How does a small helical protein grip a surface that mixes greasy side chains, exposed backbone and charged groups? Covering hydrocarbon is generally favorable, but a polar group stripped of water needs a new partner. That is the problem posed by ribosome-binding factor A from Clostridia, approached here with a 72-residue minibinder. None of these binders has been made or assayed, so every structure and outcome is computed.

The target: MAVIESEFKKALSEVISEMKDPRISGMTSVTRIEISRDLSCAKAYISVYDDEKKKKSTFETLAHAEHFIKNEIGSKISIRRLPEIRFIPDYSIEYGSRINELLKKV

The starting binder: SEVDEIIRELRKLEHHIKIIEDNLNRMAKKMKSADDEDLEELEERYRKYKKLLKIMKKEYKKFLAKLAKLLQ

Co-folded model of the target and the binder:
Amino acid sequence: MAVIESEFKKALSEVISEMKDPRISGMTSVTRIEISRDLSCAKAYISVYDDEKKKKSTFETLAHAEHFIKNEIGSKISIRRLPEIRFIPDYSIEYGSRINELLKKV
Amino acid sequence: SEVDEIIRELRKLEHHIKIIEDNLNRMAKKMKSADDEDLEELEERYRKYKKLLKIMKKEYKKFLAKLAKLLQ
Repeated sequence: MAVIESEFKKALSEVISEMKDPRISGMTSVTRIEISRDLSCAKAYISVYDDEKKKKSTFETLAHAEHFIKNEIGSKISIRRLPEIRFIPDYSIEYGSRINELLKKV
Repeated sequence: SEVDEIIRELRKLEHHIKIIEDNLNRMAKKMKSADDEDLEELEERYRKYKKLLKIMKKEYKKFLAKLAKLLQ
């Protein structure tokens, strides 16, 4: 599972970075992937190092684009079953908000 | 406890620092083969991540110093 989760994380990170949708923050990072043993579901933990408005639009856009993202990942990695992806805010989001405020003041 | 809280903050910062360093490495590789339009976007994003990394490393040092003071 660790090898598959690592490969999925890399592929997901690449797909997100290549998406040109302005509603997705360029400061979006995949922090952790948890894939179910039967490969039916992948929990993708996401940190968005941006303001709350951009953070919200990022998660909404990622959720709406799940099918596209899933297919793009399928073209980048060899996996027996391509899981459904759930995009979950990383619980250390407090760092993102605080850091975003510091970035604005600089 | 205050020590436990600081250790928790240090662990979170280490995790994000590693992620940001990995992102920077991937962007540096992509910039070698990017066309002009993609390169401009990648360079801006790279600058923002570099700034974020600097801020997080500064925060890490602050928490580490606070921990050291508490353990005196």

Each variant is compared with its parent, the best design so far.

What does Leu52Tyr do in the binder's second helix? It is predicted to destabilize the complex severely. Leucine packs against the target's Met27, Tyr49 and Ile99, whereas the variant has no reliable pose. A rigid ring with a hydroxyl probably fits this greasy spot poorly.

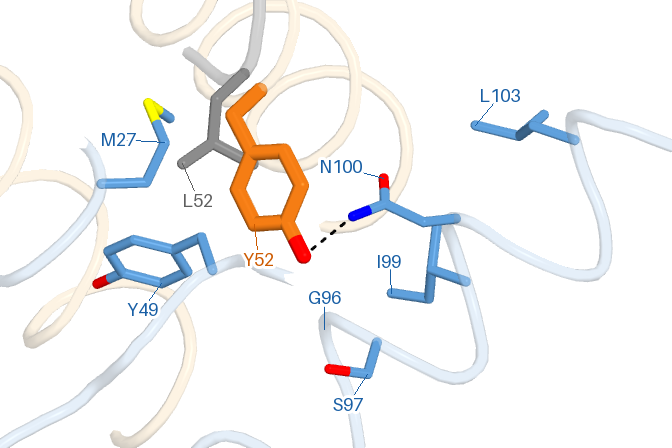
Leu52Tyr near target Met27, Tyr49 and Ile99, with the old side chain gray, the new one orange and target residues blue. Dashes in these pictures mark polar contacts in a single prediction; the text counts only contacts that most of the models share.

How about three mutations along that helix, Lys48Tyr/Leu52Trp/Met56Trp? The variant underperforms badly in silico. The original side chains together cover target Met27, Tyr49 and Ile99, and their replacements yield no trustworthy binding mode. Crowding is plausible, though no single mutation can be blamed.

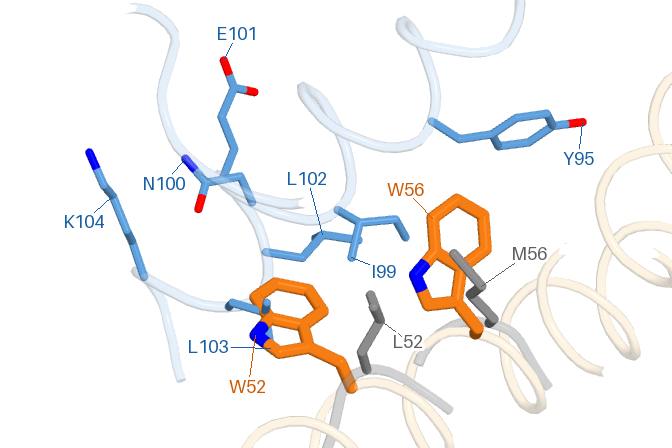
Leu52Trp and Met56Trp laid onto the parent's pose, near target Ile99, Leu102 and Leu103.

What comes of Ile20Trp, in the first helix? It is predicted to be harmful. Isoleucine only grazes target Tyr49, while tryptophan lies against that ring, Met27, Thr28 and Ser29. Backbone hydrogen bonds appear elsewhere, but binder His16 stops packing on target Tyr49, and binder Lys30 loses its salt bridges to Glu14 and Glu18. The bulk may shift how the helix sits.

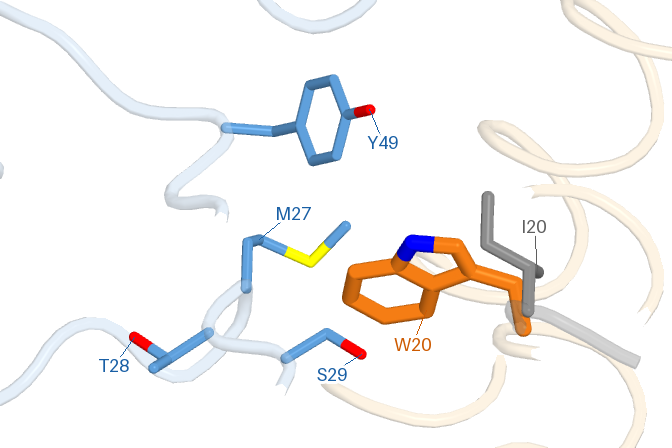
Ile20Trp with target Met27, Thr28, Ser29 and Tyr49.

And Glu9Met, earlier in the same helix? This variant outperforms the start in silico and becomes the parent. Glutamate hardly reaches target Tyr95, whereas methionine settles against Gly96 and Ser97, where a flexible, uncharged chain is probably easier to bury. Contacts also shuffle: binder Glu59 and Phe63 gain packing, while Leu13, Lys51 and Leu52 each lose a partner.

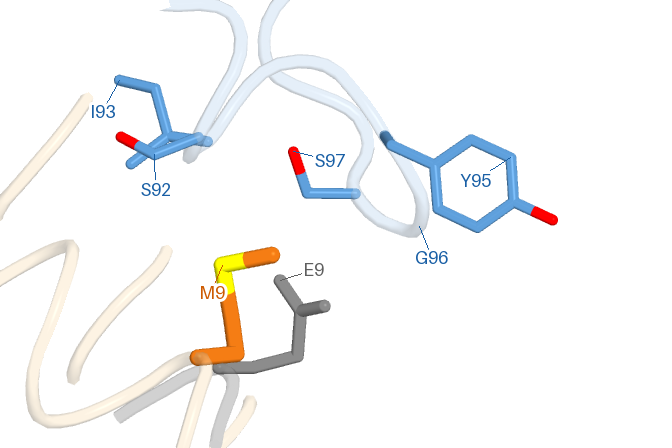
Glu9Met with target Tyr95, Gly96 and Ser97.

One turn along, what follows from Leu13Lys? The predicted harm is large. The parent's leucine rests on target Ile93, but lysine finds no lasting partner, and binder Met56, Glu59 and Phe63 lose contacts too. A charge here seems to disturb a hydrophobic cluster involving both helices.

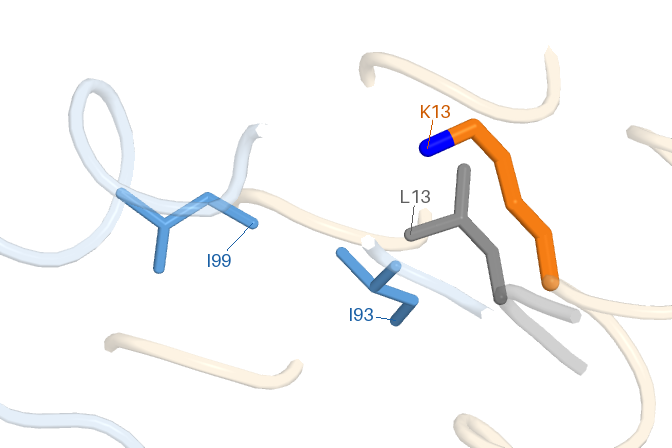
Leu13Lys with target Ile93 and Ile99.

Does Lys30Arg, late in the first helix, matter? It is predicted to be harmless, with no gain, and is not kept. Lysine hydrogen-bonds to target Ser17, and arginine binds that residue's backbone as well. Elsewhere, binder Glu41 loses its salt bridge to target Lys20, so the changes may cancel.

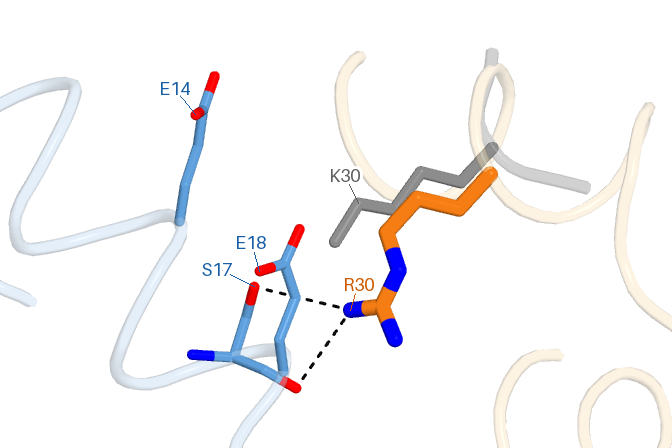
Lys30Arg with target Glu14, Ser17 and Glu18.

What happens with Tyr49Phe in the binder's second helix? The variant ties with its parent in silico, and the parent stays. Removing the hydroxyl costs hydrogen bonds to target Ser29 and the Thr28 backbone, but the ring still packs on target Met27 and Tyr49. Those bonds may only repay the cost of taking the hydroxyl out of water.

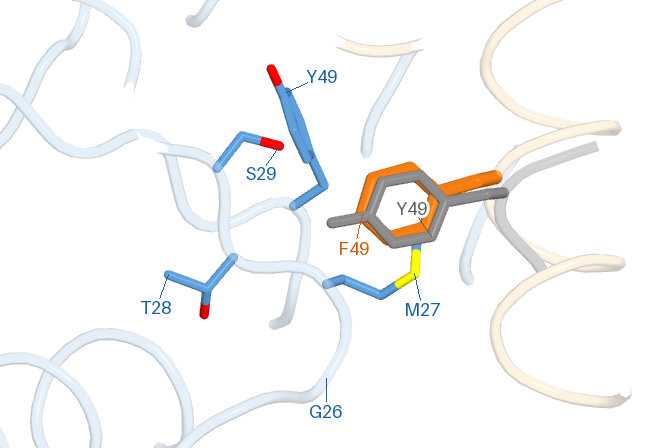
Binder Tyr49Phe with target Met27, Thr28, Ser29 and Tyr49.

And Tyr49Arg at the same position? It is predicted to destabilize the complex greatly. No dependable pose remains to replace the tyrosine's packing and hydrogen bonds. Since phenylalanine serves, the likely requirement is an uncharged ring against target Met27 and Tyr49.

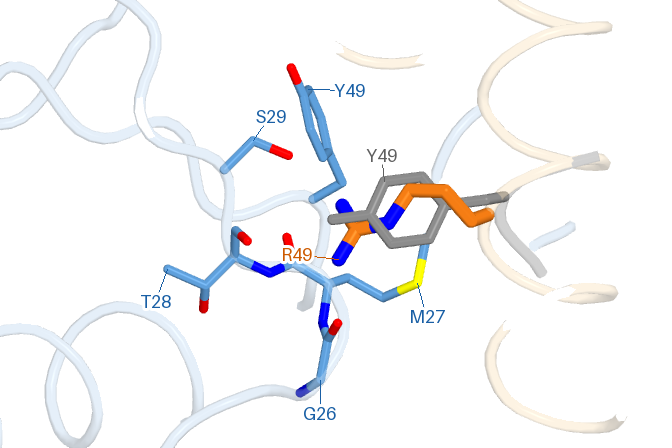
Binder Tyr49Arg laid onto the parent's pose, near target Met27, Ser29 and Tyr49.

Next door, how does Lys48Arg fare? It is predicted to stabilize the complex and is carried forward. Lysine lies against target Met27 and Val106. Arginine gives up Val106, keeps Met27 and forms a salt bridge with Asp50, which its longer reach and broad charged tip probably allow.

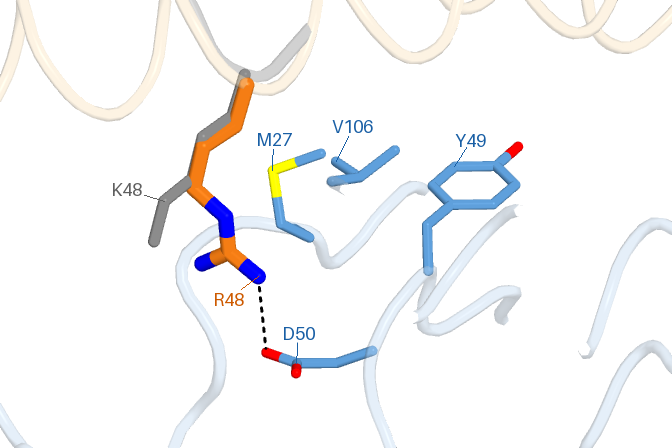
Lys48Arg with target Met27, Asp50 and Val106.

Farther down the second helix, what about Glu59Asp? It underperforms the parent in silico. Glutamate packs on target Ile99 and Leu102, while aspartate hydrogen-bonds to Tyr95 instead. Some contacts form elsewhere, but binder Met9, Lys51 and Ile55 lose packing. The shorter chain may hold its charge awkwardly beside a greasy face, and aspartate is also a poorer helix former.

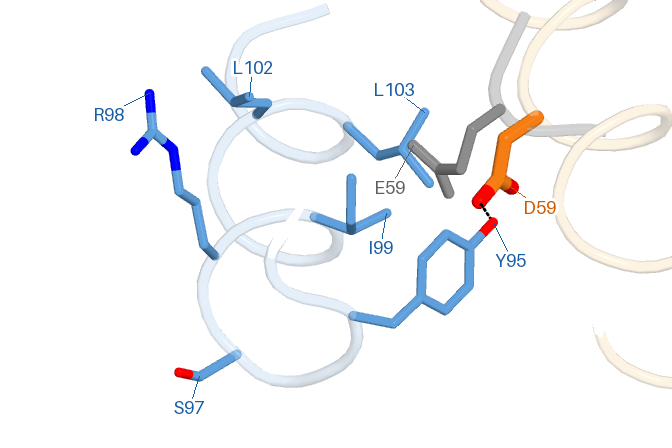
Glu59Asp with target Tyr95, Ile99 and Leu102.

Back in the first helix, what does Ile20Val change? Its predicted effect is neutral, so isoleucine stays. Both side chains pack on target Tyr49, suggesting that the extra carbon contributes little.

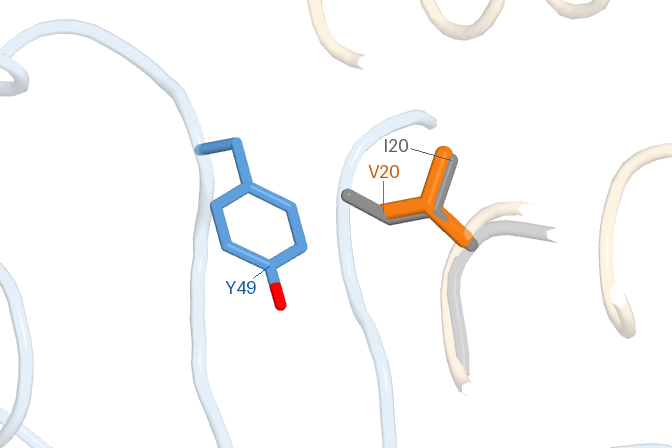
Ile20Val with target Tyr49.

What of Lys62Ser, toward the end of the second helix? This is predicted to be harmless, and the parent stands. Lysine merely brushes target Arg98, and serine makes no persistent contact, so the position looks peripheral.

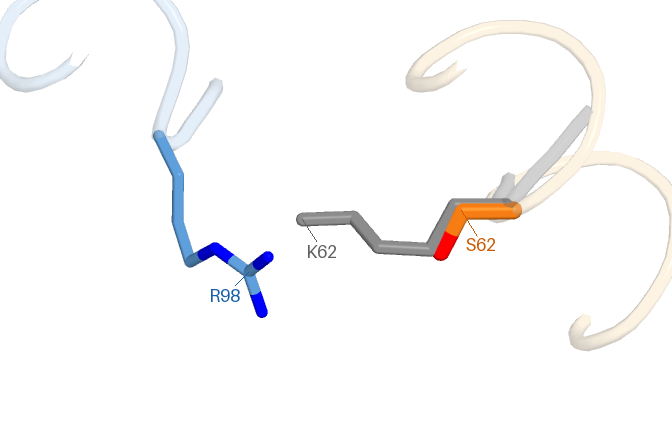
Lys62Ser with target Arg98.

How does Glu59Ile compare? It draws level with the parent in silico and is not adopted. Despite being hydrophobic, isoleucine does not maintain glutamate's packing on target Ile99 and Leu102. That packing therefore seems dispensable, and its loss alone cannot explain the aspartate result.

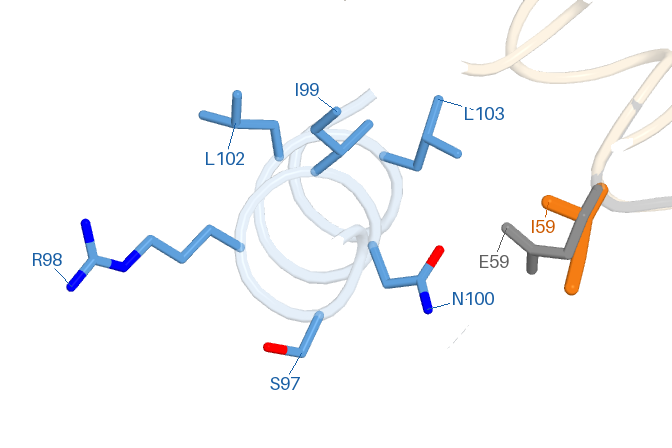
Glu59Ile with target Ile99 and Leu102.

What does Ile20Thr bring? The prediction is essentially unchanged, as is the parent. Threonine lets go of target Tyr49, and binder His16 and Lys30 lose contacts, while Met9 picks up target Ile93. Similar losses accompany tryptophan, so its penalty more likely reflects bulk than those particular contacts.

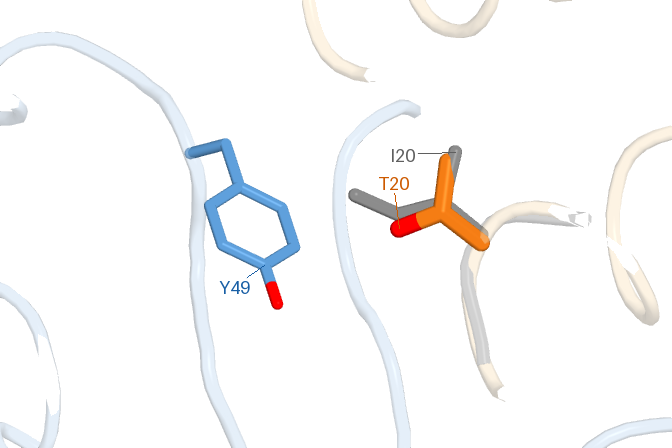
Ile20Thr with target Tyr49.

What happens across both helices with Lys12His/Tyr49Phe/Met56Ile? The combination is predicted to be helpful and becomes the parent. Histidine keeps lysine's packing on target Ser92, and phenylalanine keeps the ring contacts without the hydrogen bonds. Position 56 moves from target Tyr49 to Ile93, which binder Met9 now touches too. Closer packing around Ile93 could explain the gain, but only Tyr49Phe has been tried alone, with a neutral result on an earlier parent, so credit cannot be assigned.

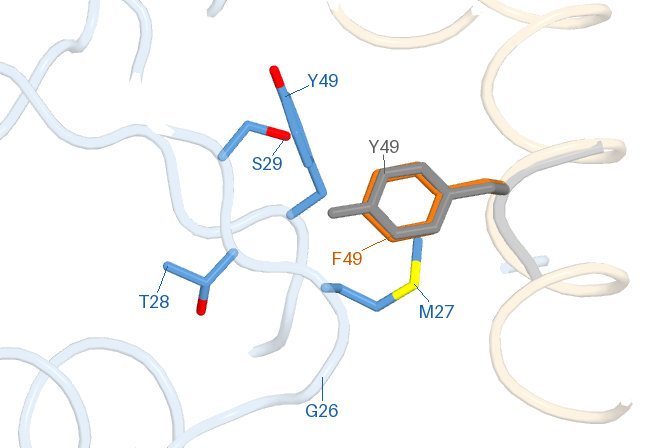
Binder Tyr49Phe with target Met27, Thr28, Ser29 and Tyr49.

On this parent, what does Lys30Arg do? It makes no appreciable difference in silico, and lysine stays. Arginine preserves the hydrogen bond to target Ser17 but drops the salt bridge to Glu14, and the bridge from binder Glu41 to target Lys20 also goes. These ion pairs may be too exposed to water to count for much.

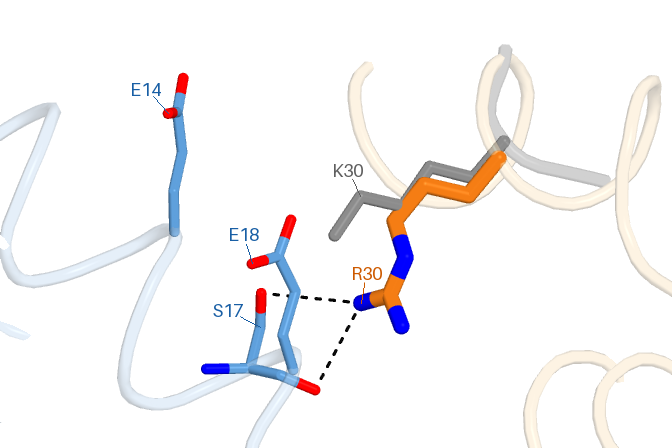
Lys30Arg with target Glu14, Ser17 and Glu18.

The best design overall carries Glu9Met/Lys12His/Lys48Arg/Tyr49Phe/Met56Ile. It far outperforms the start in silico, and its interface is modelled with confidence.

Its sequence: SEVDEIIRMLRHLEHHIKIIEDNLNRMAKKMKSADDEDLEELEERYRRFKKLLKIIKKEYKKFLAKLAKLLQ

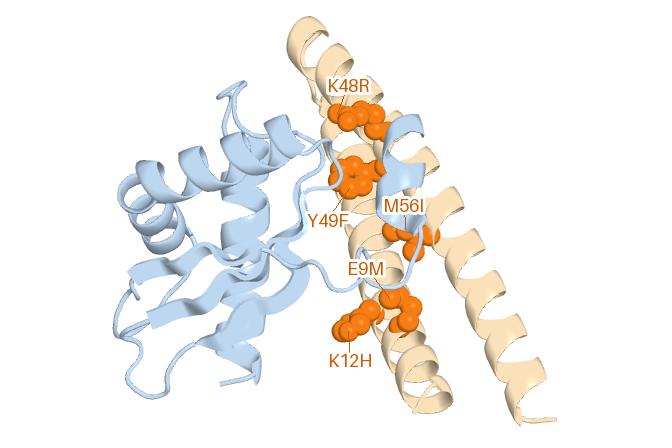
The whole final complex, with the target pale blue, the binder pale orange and side chains that differ from the start as orange spheres.

So what does this target want? The predictions favor hydrophobic cover for two patches. Target Met27 and Tyr49 take an uncharged aromatic ring at binder position 49 and leucine at 52. Target Ile93 and Gly96 suit methionine at 9 and leucine at 13, with isoleucine at 56 supported only as part of a combination. At the edge, arginine at 48 is favored for pairing with target Asp50. Binder His15, His16 and Asn23 supply hydrogen bonds, and Asp38 and Glu41 meet target Lys20, though none is varied here.

There appears to be latitude for small branched residues at binder position 20, either lysine or arginine at 30, isoleucine at 59 and serine at 62. The predictions argue against positive charge at 13 or 49, large rings at 20 or 52, and aspartate at 59.